Mutating a minibinder against a plant ubiquitin-like domain

The binder covers a mixed surface of short helices and loops, with polar, charged and hydrophobic side chains, on a ubiquitin-like domain-containing protein from flowering plants (Mesangiospermae). Every structure and effect described here is a prediction, with no binding measurement behind it.

Target: MKVTVVSRSGRELVKGGLELNDSASVADLQEAIYKRTKKFYPSRQRLTLPLPPGSKDRPIVLNYKKSLKDYCDGNSDNITVVFKDLGPQVSYARFFSGSTWVL

Starting binder, 82 residues: SKEEDKLIIKKLIKKLKNLERYVKKKPGSARKYIPLIRQRKAYVKKILKKGENVDVRRLKWFVNGFIEEVKKEVKKEEEENQ

Co-folded model of the target and the binder:
């Protein structure tokens, strides 16, 4: 399956997209993004489904345990995802908040 | 298995111990990471001690991402001081 990864501005993060196994998980995508960019390790990534222009809905955040096919329409063998860089994961406050790890 | 997961978690603790030792050998601002390294090490040790069910793949991501950033900053500091 082909995965197109875009920034919030619409630019491709990974030129030509990524080719993954049809059974690939969101976690496998996150690792592939890191392998291709050499910068954005999985805990630095936030992946969402694209929203229509002007939508007021909250974007659906991809669950790292789910298959990419769970987010595809019908028999589609491609998907587009929106990438946000969460920045370097070295914040002290994120670790001691007493809540879930910040990704 | 749970035993395989425990071995991976122990390996992550060892990586954080090695990182702390590496940073301690470095002069300058790199030492600011020592409290953060100790914080992550304590958290991972707590997971191991309590036998908590954690997603080891996600834990590896978090620990390895942190290690990568610390090493990157230490190397940048060394290059700027050359």
């Amino acid at each position: 399956m082909k995965v197109t990864v875009v920034s919030r501005s619409g630019r491709e993060l990974v030129k030509g997209g990524l080719e993954l196994n049809d059974s690939a998980s969101v976690a496998d995508l996150q690792e592939a993004i890191y392998k291709r960019t050499k910068k954005f390790y999985p805990s630095r990534q936030r992946l969402t489904l694209p929203l229509p222009p002007g939508s007021k809905d909250r974007p659906i955040v991809l669950n790292y345990k789910k298959s990419l096919k769970d987010y595809c329409d019908g028999n589609s063998d491609n998907i587009t995802v929106v990438f946000k860089d969460l920045g370097p994961q070295v914040s002290y406050a994120r670790f001691f908040s007493g809540s879930t790890w910040v990704l | 298995s749970k035993e395989e997961d425990k071995l991976i978690i122990k390996k992550l603790i060892k990586k954080l111990k090695n990182l702390e030792r590496y940073v301690k050998k470095k002069p300058g601002s790199a030492r600011k990471y020592i409290p953060l390294i100790r914080q992550r090490k304590a958290y991972v040790k707590k997971i191991l001690k309590k036998g908590e069910n954690v997603d080891v793949r996600r834990l590896k991501w978090f620990v390895n991402g942190f290690i990568e950033e610390v090493k990157k900053e230490v190397k940048k500091e060394e290059e700027e001081n050359q």

The surface takes in the target helix from Ala27 to Lys35, the stretch from Tyr41 to Arg44, Tyr64, and the C-terminal segment from Pro88 to Leu103. The starting binder cannot be placed on the target with confidence. Each design mutates the incumbent, the best binder so far, and is compared with it.

Design 1. E69Y ranks worse. It trades an acid on binder helix 3 for a bulky aromatic ring. Neither version docks reliably, so no contact explains the difference, and the starting binder remains the incumbent.

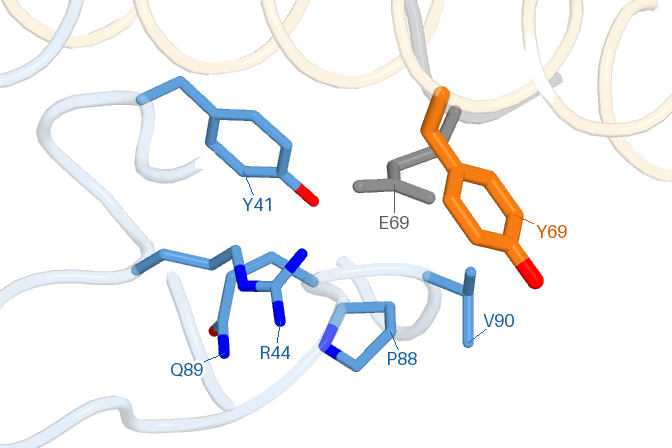
E69Y near target Tyr41, Arg44 and Pro88, with the old side chain gray, the new one orange and target residues blue. The close-ups each come from a single predicted structure, whose polar contacts are dashed; some don't hold up in repeat predictions, and the text doesn't count them.

Design 2. Q39F improves predicted binding. The complex now has a credible arrangement, with Phe39 on binder helix 2 lying against target Tyr92 and Phe95. This aromatic pair probably offers a ring a better resting place than it offers a polar amide. The mutation is carried forward.

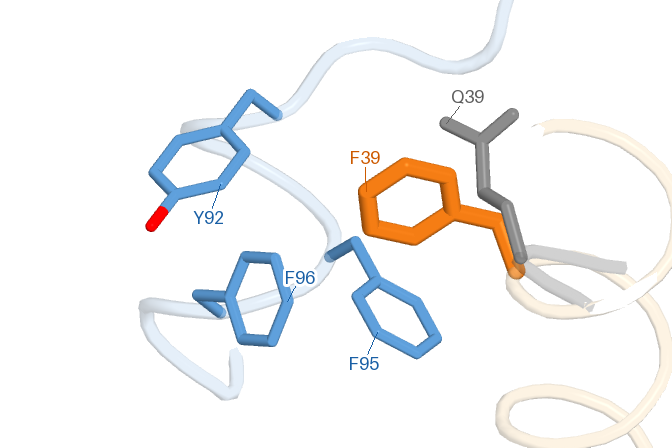
Q39F beside target Tyr92 and Phe95, with the old binder overlaid on the new pose.

Design 3. With F62N, the modelled interaction gets weaker. Phe62, on binder helix 3, sits against target Val90, Trp101 and Leu103, whereas the Asn62 variant has no dependable placement. Losing that hydrophobic contact is the likely cause, and the mutation is dropped.

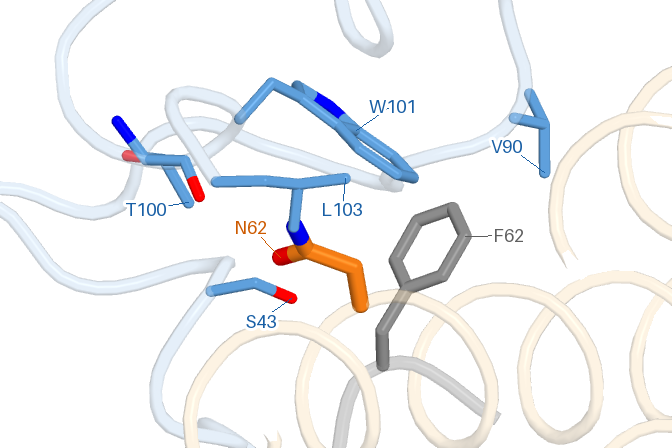
F62N with target Ser43, Val90, Trp101 and Leu103.

Design 4. W61Y+F62N+E69D, all on helix 3, ranks better and becomes the incumbent. The binder shifts. Tyr61 keeps the tryptophan's contacts with target Glu31 and Pro42, reaches Tyr34, and hydrogen-bonds to Glu31. Asn62 leaves the phenylalanine's hydrophobic site for target Pro42 and Ser43, hydrogen-bonding to the serine's side chain and backbone. Asp69 preserves the glutamate's hydrogen bond to target Tyr41 and salt bridge with Arg44, and also touches Pro88.

On helix 2, Tyr33 and Leu36 pick up target Val90, while Phe39 loses target Tyr92. No single mutation can be credited, but since F62N alone ranks worse, its value appears to depend on the accompanying changes.

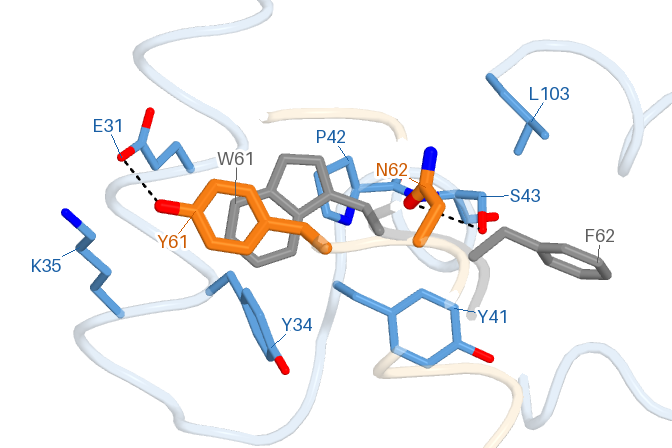
W61Y+F62N with target Glu31, Tyr34, Pro42 and Ser43.

Design 5. F39N leaves predicted binding essentially unchanged. Phe39 touches target Phe95 and Trp101; the smaller asparagine keeps only Phe95, and binder Arg40 loses its hydrogen bond to the backbone of target Gln89. These losses do not show in the ranking, suggesting that the ring is dispensable in this pose. The incumbent keeps Phe39.

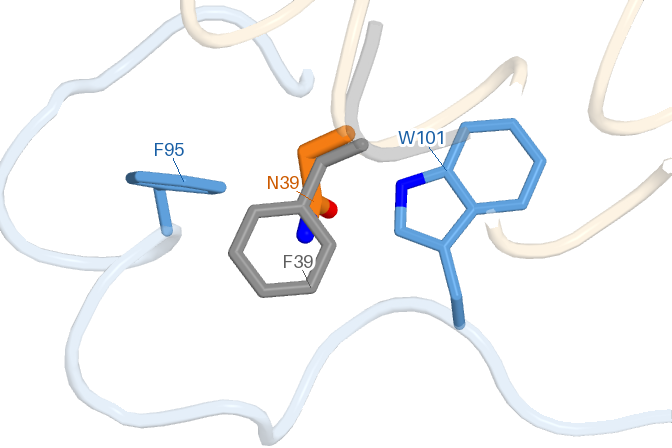
F39N beside target Phe95 and Trp101.

Design 6. R40E ranks far worse. Arg40, on helix 2, hydrogen-bonds to the backbone of target Gln89 and rests on Trp101, and with glutamate the docking becomes uncertain. A shorter, negative side chain cannot donate that bond, which may be part of the cost. Arg40 stays.

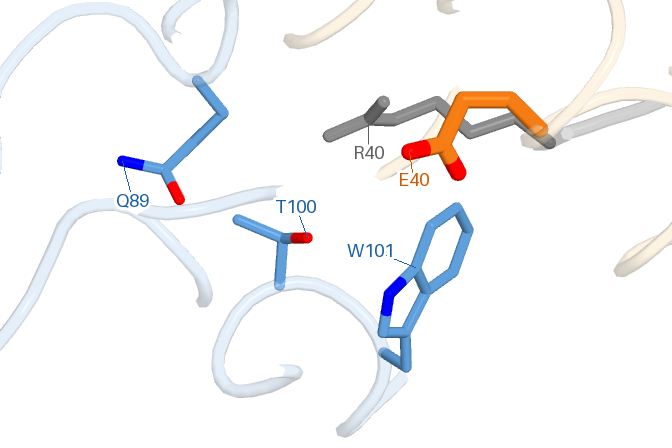
R40E near target Gln89 and Trp101, with the variant overlaid on the earlier design's pose.

Design 7. Predicted binding is sharply reduced by N62L. The variant cannot be placed reliably. Leucine is close to asparagine in size but lacks the amide that bonds to target Ser43, so in the shifted pose this position seems to need polar chemistry. Asn62 is retained.

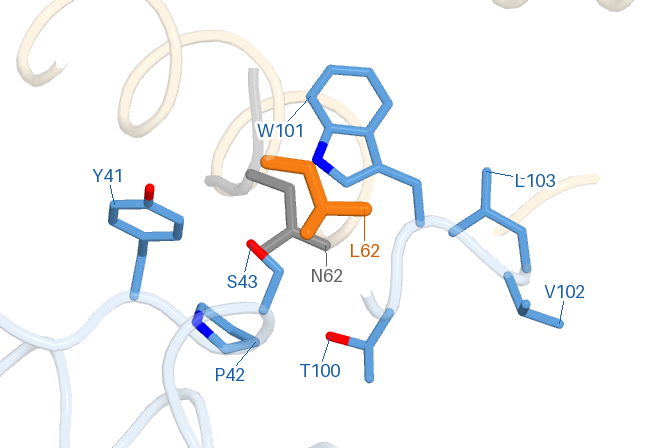
N62L with target Tyr41, Pro42 and Ser43.

Design 8. R40Q weakens the modelled interaction. Glutamine only grazes target Val102, giving up the arginine's contacts with target Gln89 and Trp101. The penalty is milder than with glutamate, which suggests that reach or positive charge helps here and negative charge hurts further. The incumbent stands.

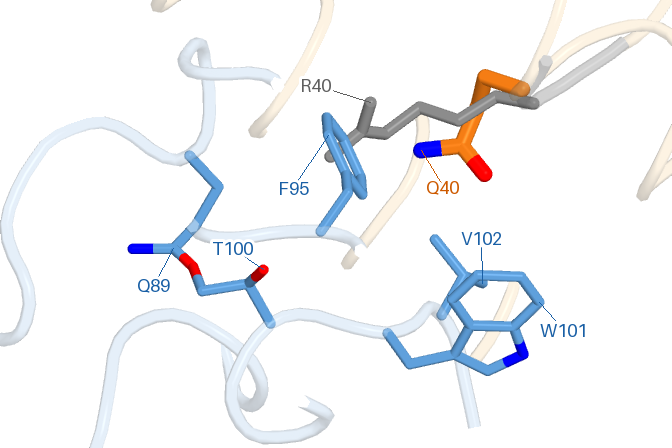
R40Q with target Gln89, Trp101 and Val102.

Design 9. Y43F+D69Y+E73K ranks far worse and is discarded. No trustworthy complex emerges. In the incumbent, Tyr43 on helix 2 meets target Leu103, Asp69 bonds to target Tyr41 and Arg44, and Glu73 on helix 3 brushes target Pro88 and Val90. Losing the salt bridge is a plausible cause, and Tyr69 also fares poorly in design 1, but the three effects cannot be separated.

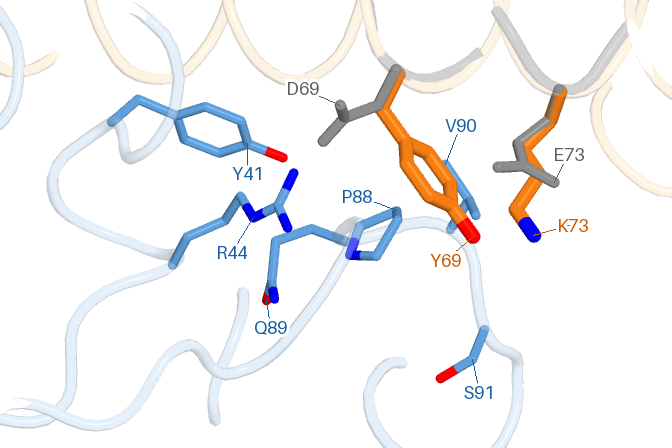
D69Y+E73K near target Tyr41, Arg44, Pro88 and Val90, with the variant overlaid on the earlier design's pose.

Design 10. The modelled interaction gets stronger with L36I. On helix 2, isoleucine keeps the leucine's contacts with target Val90 and Tyr92 but gives up Phe95. Meanwhile binder Phe39 regains target Tyr92, and binder Phe66 and Val70 reach target Gln89 and Val90, respectively. Branching closer to the backbone may let both helices settle more closely. This is the new incumbent.

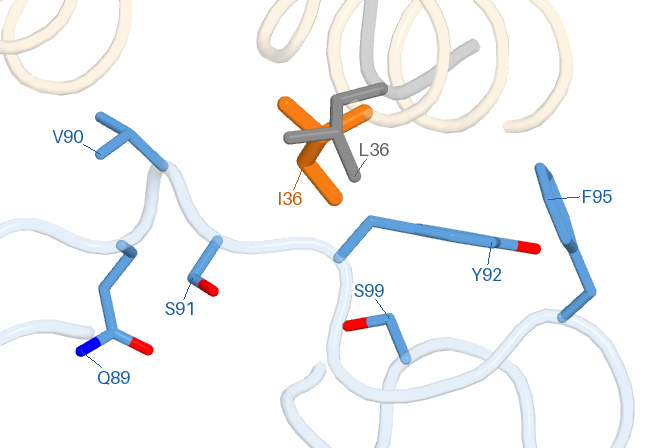
L36I among target Val90, Tyr92 and Phe95.

Design 11. R58H ranks worse and is not kept. Like the arginine on helix 3, histidine hydrogen-bonds to target Gln30 and lies against Pro42 and Tyr64. The contacts therefore do not explain the drop, although arginine's length or full positive charge may matter.

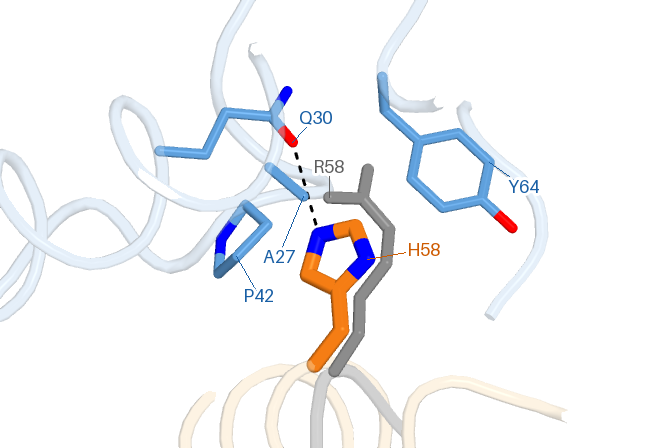
R58H with target Gln30, Pro42 and Tyr64.

Design 12. R58E greatly reduces predicted binding. Glutamate holds on to target Pro42 but loses Gln30 and Tyr64. Elsewhere, binder Phe39 leaves target Tyr92, and binder Tyr43 and Leu59 leave target Leu103. The charge reversal seems to disturb the interface well beyond its own site, and Arg58 stays.

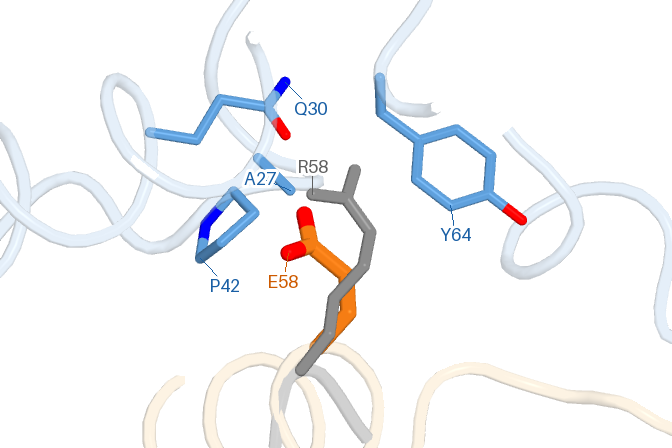
R58E with target Gln30, Pro42 and Tyr64.

Design 13. F66Q ranks better and takes over as the incumbent. Phe66, on helix 3, touches target Gln89, Val90 and Trp101. Glutamine instead lies against target Tyr41 and Gln89 and hydrogen-bonds to Ser43 and Gln89, linking two separate stretches of the target as a phenyl ring cannot.

Binder Asn62 gains target Tyr41, binder Asp69 bonds to the Gln89 backbone, and binder Glu73 settles on target Val90. These gains apparently outweigh the loss of binder Arg40's contact with Trp101 and binder Arg57's salt bridge with target Asp28.

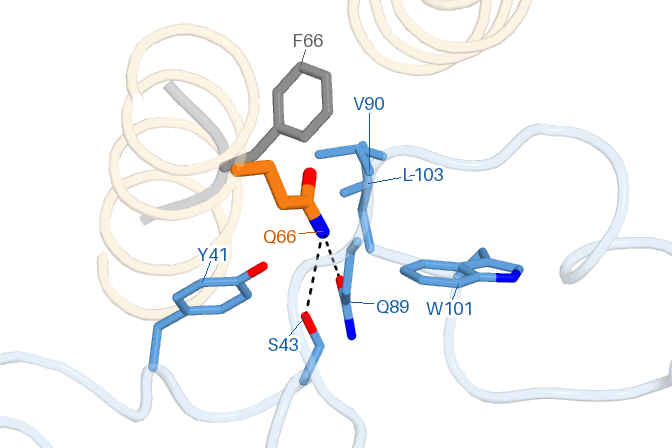
F66Q with target Tyr41, Ser43, Gln89 and Trp101.

Design 14. R58E, now in the Gln66 background, makes the modelled interaction much weaker. Again only target Pro42 remains in contact with position 58. Binder Arg40 loses target Gln89 and binder Pro35 loses target Tyr92. Binder Arg57 recovers its bridge to target Asp28 and binder Ile36 reaches target Ser91, evidently without compensating. The mutation is rejected.

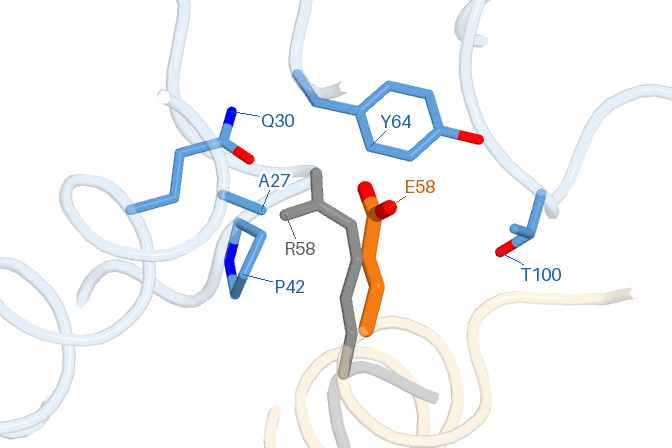
R58E in the Gln66 background, beside target Gln30, Pro42 and Tyr64.

Design 15. For E73D, predicted binding is strongly reduced. Glu73 leans on target Val90, while aspartate, one methylene shorter, makes no lasting contact. Binder Gln66 picks up Val90 but loses its bond to target Ser43, binder Tyr33 loses Val90, and binder Arg40 no longer packs against target Gln89. With charge conserved, length is the likely issue. Glu73 remains.

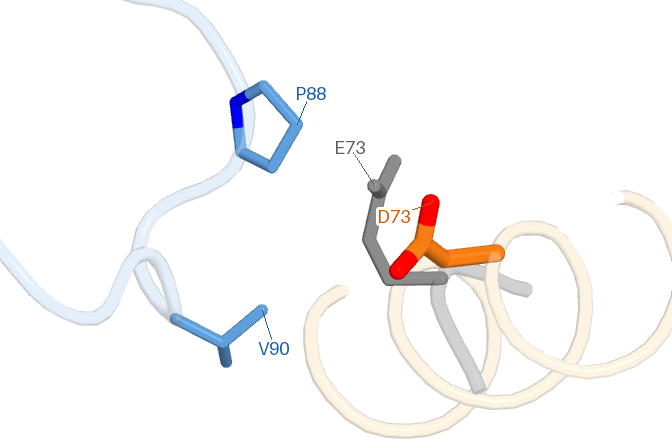
E73D near target Pro88 and Val90.

Design 16. R58E+Q66R+E73D ranks far worse, leaving the incumbent in place. The binder has no reliable position, so the incumbent's links from Arg58 to target Gln30, Gln66 to target Ser43 and Gln89, and Glu73 to target Val90 cannot be traced. R58E and E73D are each very costly alone, so little can be inferred about Arg66.

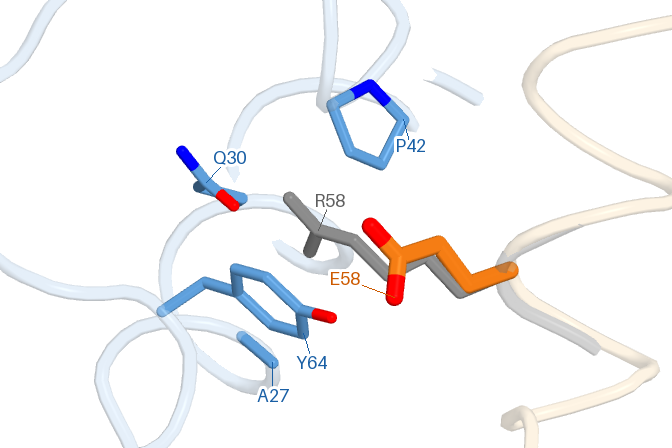
R58E near target Gln30, Pro42 and Tyr64, with the variant overlaid on the earlier design's pose.

Design 17. Y33M ranks about the same. Methionine on helix 2 covers target Val90 as tyrosine does, while binder Phe39 exchanges target Phe95 for Trp101. Nonpolar contact seems sufficient here, with or without a ring. Tyr33 is kept.

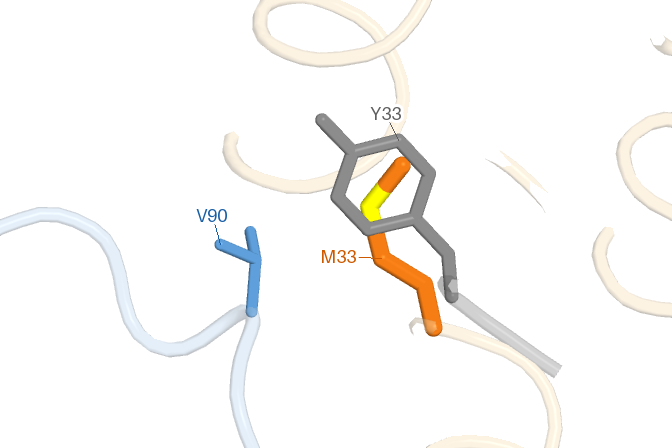
Y33M beside target Val90.

Design 13 is the best overall. It carries L36I+Q39F+W61Y+F62N+F66Q+E69D, ranks far better than the start, and has a confidently predicted interface.

Final binder: SKEEDKLIIKKLIKKLKNLERYVKKKPGSARKYIPIIRFRKAYVKKILKKGENVDVRRLKYNVNGQIEDVKKEVKKEEEENQ

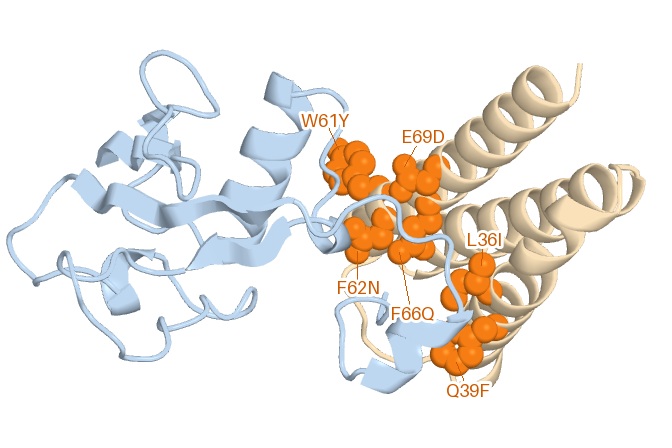
The final complex, with the target pale blue, the binder pale orange and side chains that differ from the start as orange spheres.

Against this target, the predictions favor a largely polar helix 3. Binder Asn62 and Gln66 supply amides for target Ser43, with Gln66 also bonding to Gln89, and Asp69 supplies an acid for target Tyr41 and Arg44. Binder Tyr61 and Arg57 engage target Glu31, though neither is tested alone. Arginine is preferred at binder position 58, against target Gln30, Pro42 and Tyr64, and at position 40 on helix 2, by the Gln89 backbone.

They also favor nonpolar cover for target Val90, Tyr92 and Phe95. This comes from isoleucine at binder position 36, tyrosine or methionine at 33, Val70, the full length of Glu73, and Phe39, where asparagine does about as well in the one shifted-pose design that tests it. The models argue against glutamate at 40 or 58, shortening Glu73, tyrosine at 69 and, once the binder sits in this pose, leucine at 62 or phenylalanine at 66.